The target is a winged helix-turn-helix transcriptional regulator from Paenibacillus, possibly a single domain of it.

Target sequence: MLTQTVRKLERDGVVQRHITPTVPLSVEYSLTILGETLLQPMKELRQWGRENYTQVVEARVKYDSAYIPGSH

Starting binder, a minibinder of 82 residues: SNKKKIIKKIISLMKEILSKIEDSEEAIELLDQLEEAVENGTVSEELIDKVEEALEKMAKKSKQGKLALLLFYQIVIKLLQN

Structure prediction before any mutation:
């Protein structure tokens, strides 16, 4: 599960793997240049969440109290 | 819950990454607090802010620190979704 999360990011070019030929082999992960460009948008999304969390929770509560499973 | 399990695994990865970075003890301690808060359903905005600040310091030190910060933002997004 843990390696699957990093593998998905590696597949998308966000994370890169570094293998050092030590005994035993050392495997490390880091952000690619492309991956670094994601930090600012994600920080902005975090800020949006901070500013709007109450409104999101209120909407979620209203939806959950009105939703009838299988009505679609 | 499956979401808590995923978040705790991401935190474990972050701590492993950070353990190789100099002066990471504060960030690791705050991640321990976040993990406990996730398990107990007591995550506060203040705790999230403290973790973010500590990880921003780590991100300035290395690309490995930047990865830890990205992983943290994935946790925050998952918490927002529920």
């Amino acid at each position: 599960m843990l390696t699957q999360t990093v593998r998905k990011l590696e597949r998308d070019g966000v994370v890169q793997r570094h293998i050092t030929p030590t005994v035993p082999l050392s495997v490390e992960y880091s952000l690619t240049i492309l991956g670094e460009t994601l930090l600012q948008p994600m920080k902005e999304l975090r800020q949006w969440g901070r500013e709007n969390y109450t409104q999101v929770v209120e909407a979620r509560v209203k939806y959950d109290s009105a939703y009838i499973p299988g009505s679609h | 819950s499956n979401k808590k399990k995923i978040i705790k695994k991401i935190i474990s990865l972050m701590k492993e990454i950070l353990s190789k970075i100099e002066d990471s003890e504060e960030a690791i301690e705050l991640l321990d607090q976040l993990e406990e808060a996730v398990e107990n359903g007591t995550v506060s905005e203040e705790l999230i802010d403290k973790v973010e600040e500590a990880l921003e310091k780590m991100a300035k030190k290395s690309k490995q620190g930047k990865l830890a910060l990205l992983l943290f933002y994935q946790i925050v997004i998952k918490l927002l979704q529920n």

The structures are modelled, and every judgement of better or worse binding below comes from calculation, not from experiment.

Trial 1: K63->R

The starting design served as the first best design so far. In it, the binder's K63, on helix 4, made only slight contact with the target's Q16, S30, L31 and E36. The K63->R variant was predicted to bind the target about as well, so K63 stayed. R63 packed against the target's E36 and formed a salt bridge with it. Both side chains are positively charged, which may be why the exchange changed so little.

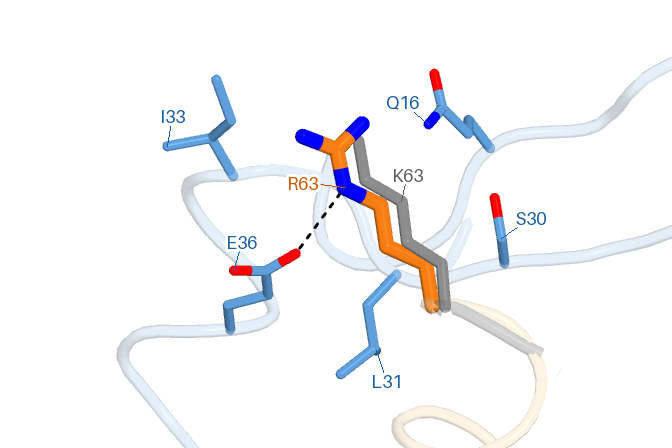
Close-up of K63->R beside the target's S30, L31 and E36, with the old side chain in gray, the new one in orange and the target's residues in blue. Only one of the repeated predictions is pictured each time, with dashes for its possible hydrogen bonds; the text follows the consensus of the predictions, so the two can differ.

Trial 2: E52->D

E52, on helix 3 of the binder, formed salt bridges with the target's R46 and R50. The E52->D variant was modelled as associating with the target less readily than the best design so far, and it was set aside. D52 kept the salt bridge with R46 but lost the one with R50. Elsewhere, the binder's E45 lost its salt bridge with R46, and I48 its packing there. Aspartate carries the same charge on a shorter side chain, so reduced reach is a likely reason.

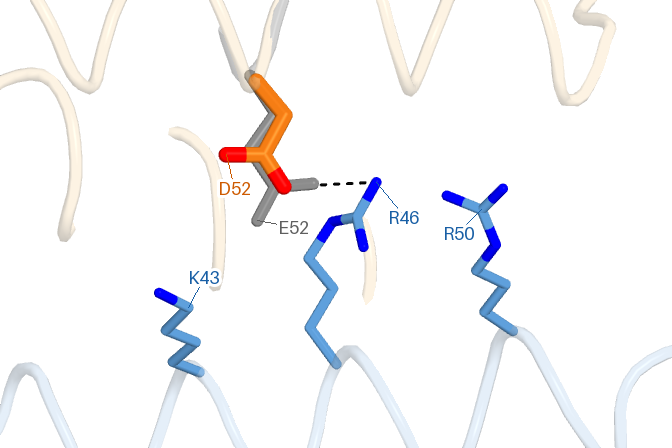
Close-up of E52->D with the target's K43, R46 and R50.

Trial 3: L70->I

L70, on helix 4 of the binder, packed against the target's L31, L39 and M42. There was reason to expect, from the prediction, that L70->I made binding to the target weaker, and L70 was retained. Yet I70 touched all three residues and L38 as well, so the contacts do not explain the loss. Isoleucine has the same size as leucine but a different shape, which may suit this greasy surface less well.

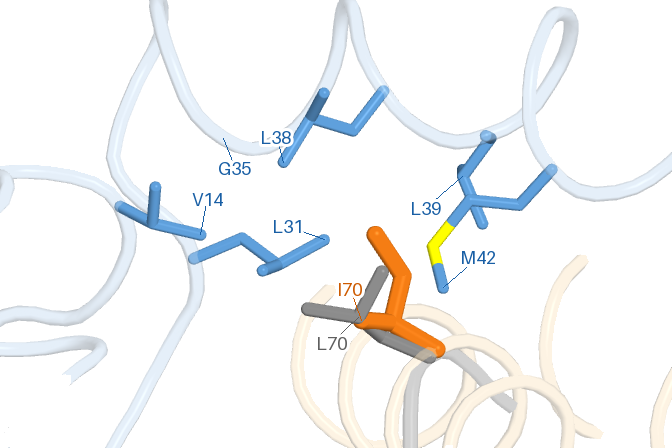
Close-up of L70->I with the target's L31, L38, L39 and M42.

Trial 4: V76->L

V76, also on helix 4, lay at the edge of contact with the target's R46. With V76->L, the binder was predicted to end up binding worse, and the edit was not carried forward. L76 packed against R46 more fully than valine had, so the contacts again fail to account for the result. The larger side chain may have been harder to accommodate.

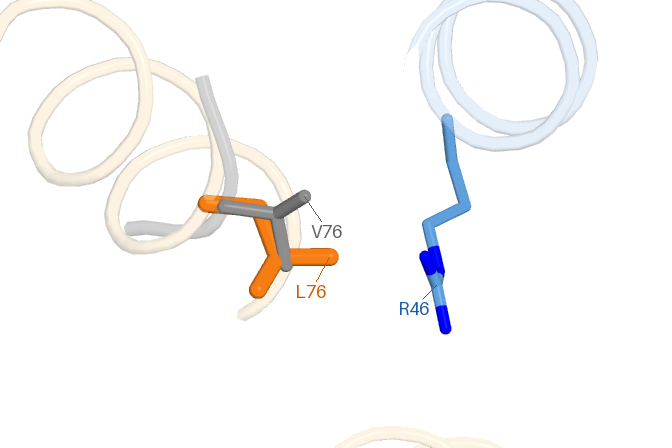
Close-up of V76->L with the target's R46.

Trial 5: L13->F

L13, on helix 1 of the binder, packed against the target's L2 alone. Against the best design so far, the L13->F variant won on predicted affinity and became the new best, so F13 was present in every later trial. F13 packed against L2, V6 and Y29 of the target. Nearby, the binder's K9 now met T3, I10 met T5 and K63 met S30. The larger aromatic ring probably covered more of this mostly hydrophobic patch.

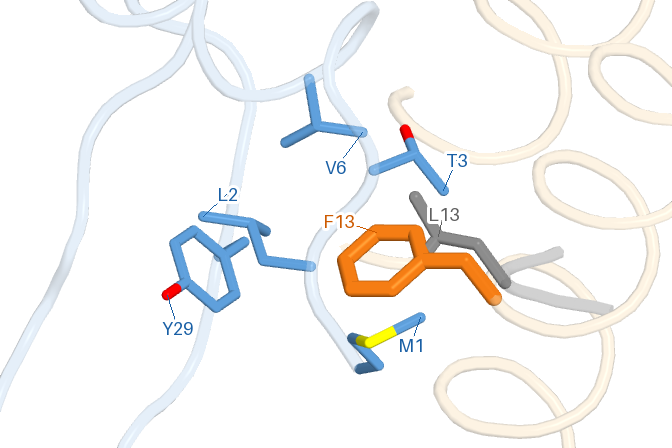
Close-up of L13->F with the target's L2, V6 and Y29.

Trial 6: L70->I

The edit from trial 3 was repeated with F13 in place. L70 now packed against the target's L31, L38, L39 and M42. The L70->I variant was again predicted to bind the target worse, and L70 was kept. I70 packed against the same four residues, so the list of contacts offers no explanation. A poorer fit of the isoleucine shape remains a possible reason in both settings.

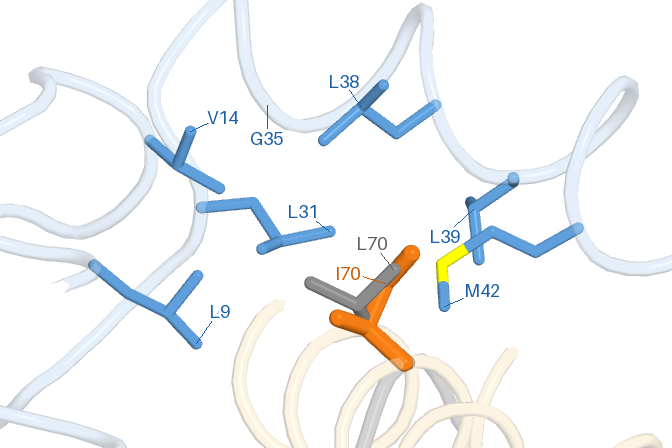
Close-up of L70->I, with F13 present, beside the target's L31, L38, L39 and M42.

Trial 7: Y73->I

Y73, on helix 4 of the binder, packed against the target's M42, K43 and R46. The Y73->I variant was modelled as associating with the target far less readily than the best design so far, and it was rejected. I73 still met M42 and K43 but no longer R46. The binder's E56 also lost its salt bridge with K43, and K63 its contact with S30. Isoleucine is smaller and has no aromatic ring, which probably left the arginine less well covered.

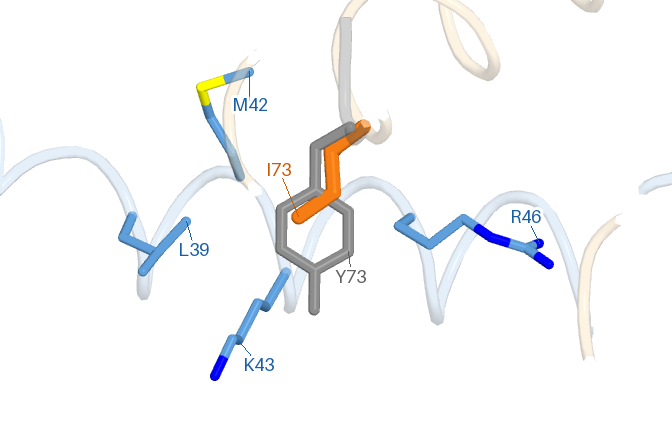
Close-up of Y73->I with the target's M42, K43 and R46.

Trial 8: E45->M

E45, on helix 3 of the binder, formed salt bridges with the target's R46 and R50. The prediction gave reason to expect that E45->M made binding neither stronger nor weaker, and E45 stayed. M45 gave up both salt bridges and packed against R50 and Y53 instead. The new hydrophobic contact may have made up for the lost charge pairing.

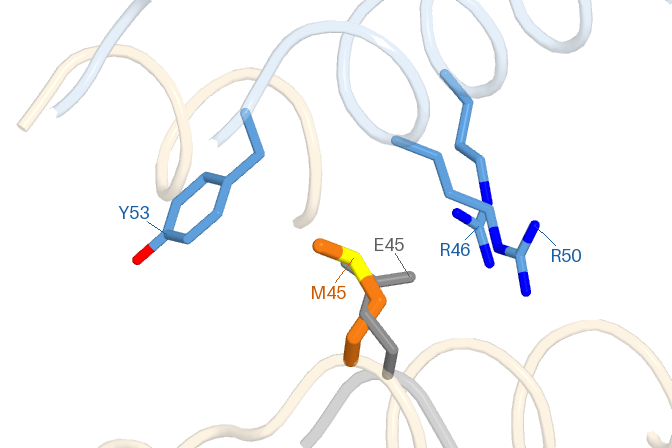
Close-up of E45->M with the target's R46, R50 and Y53.

Trial 9: K66->G

K66, on helix 4 of the binder, packed against the target's E36 and L39. With K66->G, the binder was predicted to end up binding worse, and K66 was retained. G66 made only marginal contact with L31 and L39. The binder's K9, I10 and K63 lost their contacts with T3, T5 and S30, although the backbone of K63 gained a hydrogen bond with that of L31. Glycine has no side chain to pack and tends to loosen helices, so either effect may have contributed.

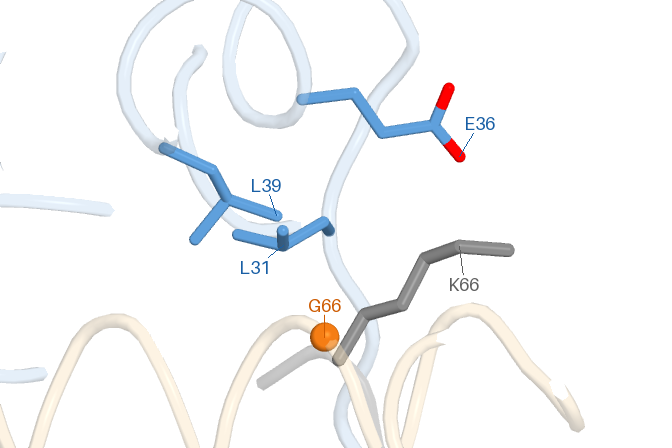
Close-up of K66->G with the target's L31, E36 and L39.

Trial 10: D49->Y + E52->D

D49 and E52, both on helix 3 of the binder, each formed salt bridges with the target's R46 and R50. Against the best design so far, the D49->Y + E52->D variant lost heavily on predicted affinity, and neither edit was kept. The model placed neither new side chain reliably, so no contacts can be read from it. Removing one acid and shortening another probably weakened the pairing with the arginines. E52->D had looked unfavorable alone in trial 2, but the share due to D49->Y is unknown.

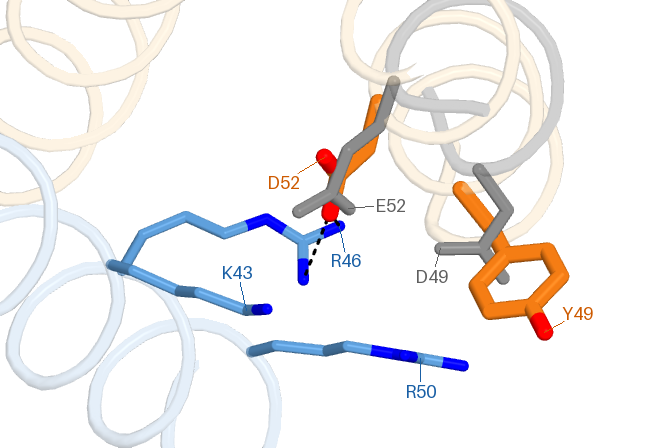
Close-up of D49->Y + E52->D with the target's K43, R46 and R50.

Trial 11: D49->F

Here D49, with its salt bridges to the target's R46 and R50, was replaced alone. The D49->F variant was predicted to bind the target about as well, and D49 stayed. F49 made only faint contact with the two arginines, and the binder's E52 lost its salt bridge with R50. These losses would suggest weaker binding, so the contacts do not explain why the prediction held steady.

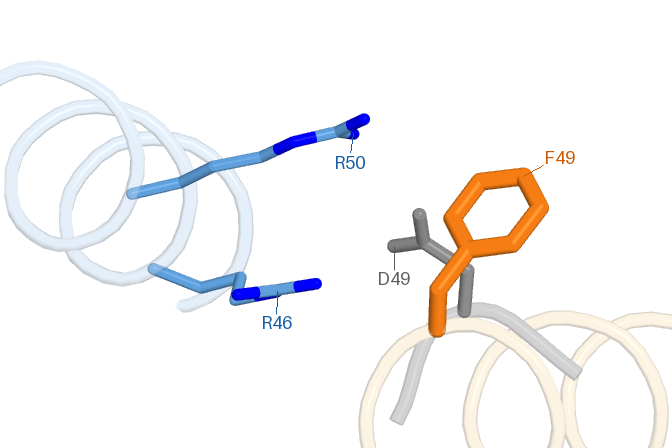
Close-up of D49->F with the target's R46 and R50.

Trial 12: L67->W + Q74->Y

On helix 4 of the binder, L67 packed against the target's V15, Y29, S30 and L31, while Q74 packed against M42. The L67->W + Q74->Y variant was modelled as associating with the target far less readily than the best design so far, and both edits were dropped. W67 kept its neighbors and added L9, but Y74 hardly met M42. On helix 1, K9, I10 and F13 lost their contacts with T3, T5 and Y29. The added bulk may have disturbed that helix's fit, though the trial cannot say which edit was responsible.

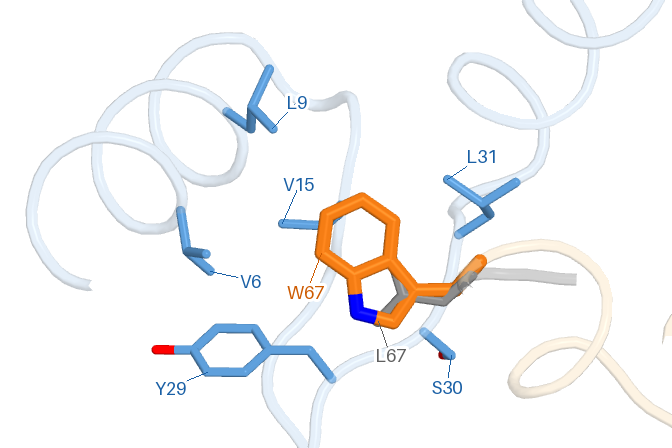
Close-up of L67->W with the target's L9, V15, Y29, S30 and L31.

Trial 13: I48->W

I48, on helix 3 of the binder, packed against the target's R46. The prediction gave reason to expect that I48->W made binding neither stronger nor weaker, and I48 remained. W48 only grazed R46. The binder's E45 lost its salt bridge with R46, K9 its contact with T3 and L70 its contact with L38. Nothing among the contacts shows what offset these losses.

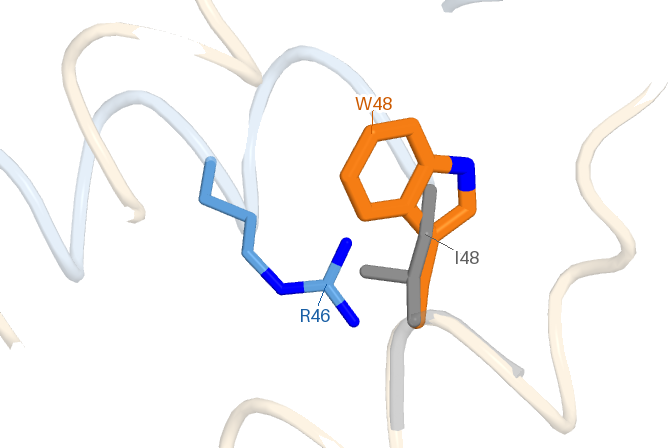
Close-up of I48->W with the target's R46.

Trial 14: E56->M + V76->R

E56, on helix 3 of the binder, formed a salt bridge with the target's K43, and V76, on helix 4, lay close to R46. With E56->M + V76->R, the binder was predicted to end up binding far worse, and neither edit was kept. M56 barely met K43, while R76 packed against R46 despite their like charges. The binder's E45 also lost its salt bridge with R46. Taking away a negative charge and adding a positive one probably suits this basic surface poorly, but the two effects were not separated.

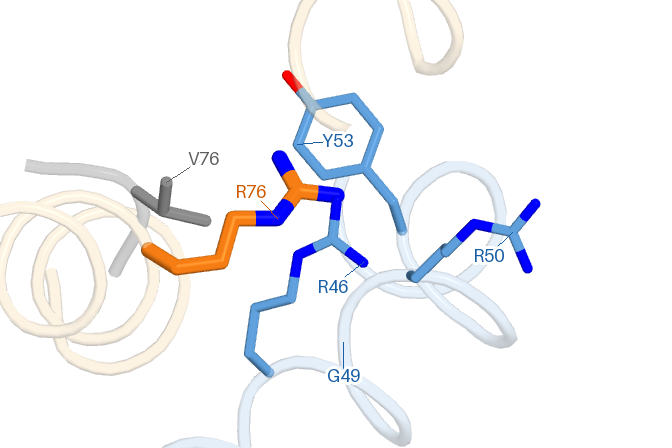
Close-up of V76->R with the target's R46, G49, R50 and Y53.

Trial 15: K66->E + L80->F

On helix 4 of the binder, K66 packed against the target's E36 and L39. L80 packed against Y53, and its backbone formed a hydrogen bond with R60. Against the best design so far, the K66->E + L80->F variant tied on predicted affinity, and the best was unchanged. E66 packed against L31 and L39 but brought a like charge near E36, with which the binder's K63 now formed a salt bridge. F80 kept the backbone bond and packed against W48, G49 and V56. Gains and losses may have balanced, though neither edit was tested alone.

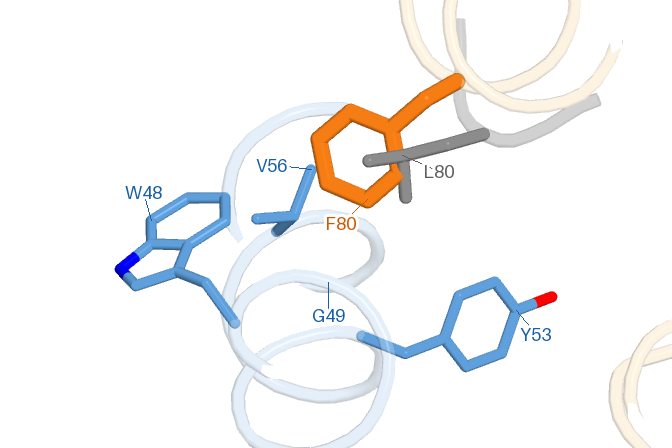
Close-up of L80->F with the target's W48, G49, Y53 and V56.

Trial 16: K66->P + L69->F

K66 packed against the target's E36 and L39, and L69, also on helix 4 of the binder, against L39. The K66->P + L69->F variant was predicted to bind the target far worse, and both edits were rejected. Neither new side chain had a dependable modelled position. Proline commonly disrupts helices, which is a likely reason, but the part played by L69->F cannot be told apart.

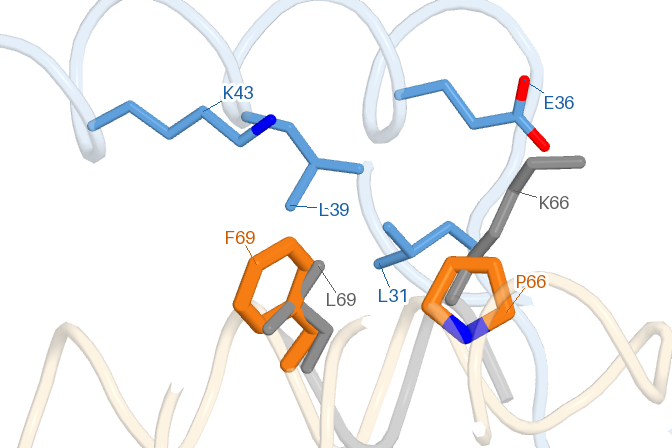
Close-up of K66->P + L69->F with the target's L31, E36, L39 and K43.

Trial 17: I6->E + I48->L

I6, on helix 1 of the binder, only skimmed the target's T5, while I48 packed against R46. The I6->E + I48->L variant was modelled as associating with the target more readily than the best design so far, and both edits were carried forward. The side chain of E6 formed hydrogen bonds with the backbone of Q4 and T5 and with the side chain of T5, and it packed against Q4. L48 still packed against R46. The binder's E52 gained a salt bridge with K43. A polar side chain probably suits this polar stretch better, although the pair was not split.

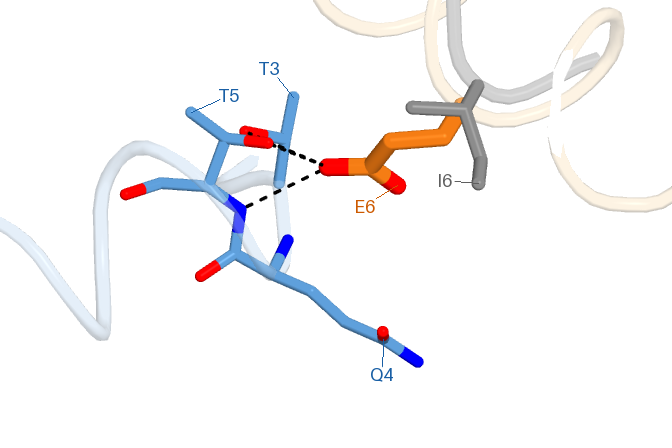
Close-up of I6->E with the target's T3, Q4 and T5.

Trial 18: E16->K + E45->F

E16, on helix 1 of the binder, had no steady contact with the target, and E45 formed a salt bridge with R46. The prediction gave reason to expect that E16->K + E45->F made binding neither stronger nor weaker, so neither edit was adopted. K16 also stayed clear of the target. F45 packed against R50 and Y53, while the binder's E52 lost its salt bridge with R50 and L48 its contact with R46. As with methionine in trial 8, hydrophobic packing may have stood in for the charge.

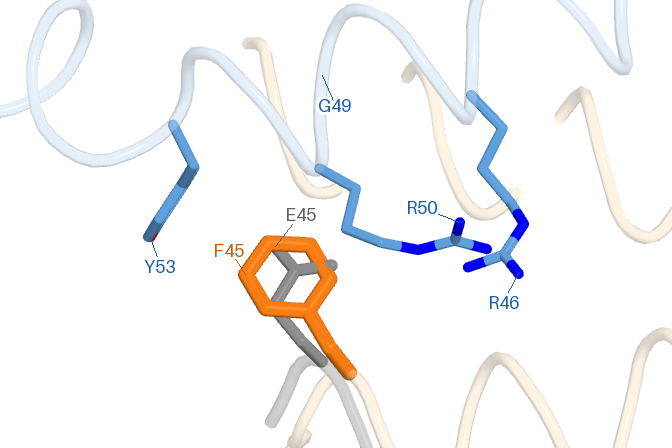
Close-up of E45->F with the target's R46, G49, R50 and Y53.

The final design

The overall best was the design from trial 17, which carries L13->F, I6->E and I48->L and is predicted to bind far better than the starting design.

Final binder: SNKKKEIKKIISFMKEILSKIEDSEEAIELLDQLEEAVENGTVSEELLDKVEEALEKMAKKSKQGKLALLLFYQIVIKLLQN

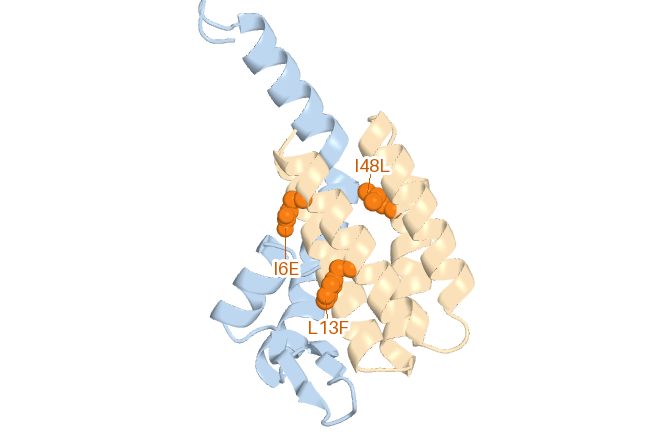
The whole final complex, with the target in pale blue, the binder in pale orange and the side chains that differ from the start shown as orange spheres.

What this target wants from a binder

The predictions favor a binder whose helix 1 covers the target's L2, V6 and Y29 with a large aromatic side chain, as F13 does. One turn or so away, a polar side chain at position 6 appears to suit Q4 and T5, though that edit was tested only together with I48->L.

On helix 3, acidic side chains suit the target's basic K43, R46 and R50. E52 is the best supported, since even aspartate was predicted to be worse. E56 likely helps too, but its loss was tested only alongside V76->R. Positions 45 and 49 are more forgiving: E45 could give way to methionine, and D49 to phenylalanine, with little predicted change. Position 48 tolerated isoleucine and tryptophan about equally, and leucine was part of a successful pair.

On helix 4, the predictions favor leucine at 70, against the target's L31, L39 and M42, and tyrosine at 73, against M42, K43 and R46. Position 76 is best left as valine: leucine was predicted to be worse, and arginine belonged to a pair that fared much worse. Position 66 seems to need a side chain that keeps the helix intact. Glycine was unfavorable there, and proline was part of a poor pair, whereas glutamate was tolerated alongside L80->F. Replacing L67 and Q74 together with bulkier aromatic residues is also best avoided, although which of the two did the harm remains open.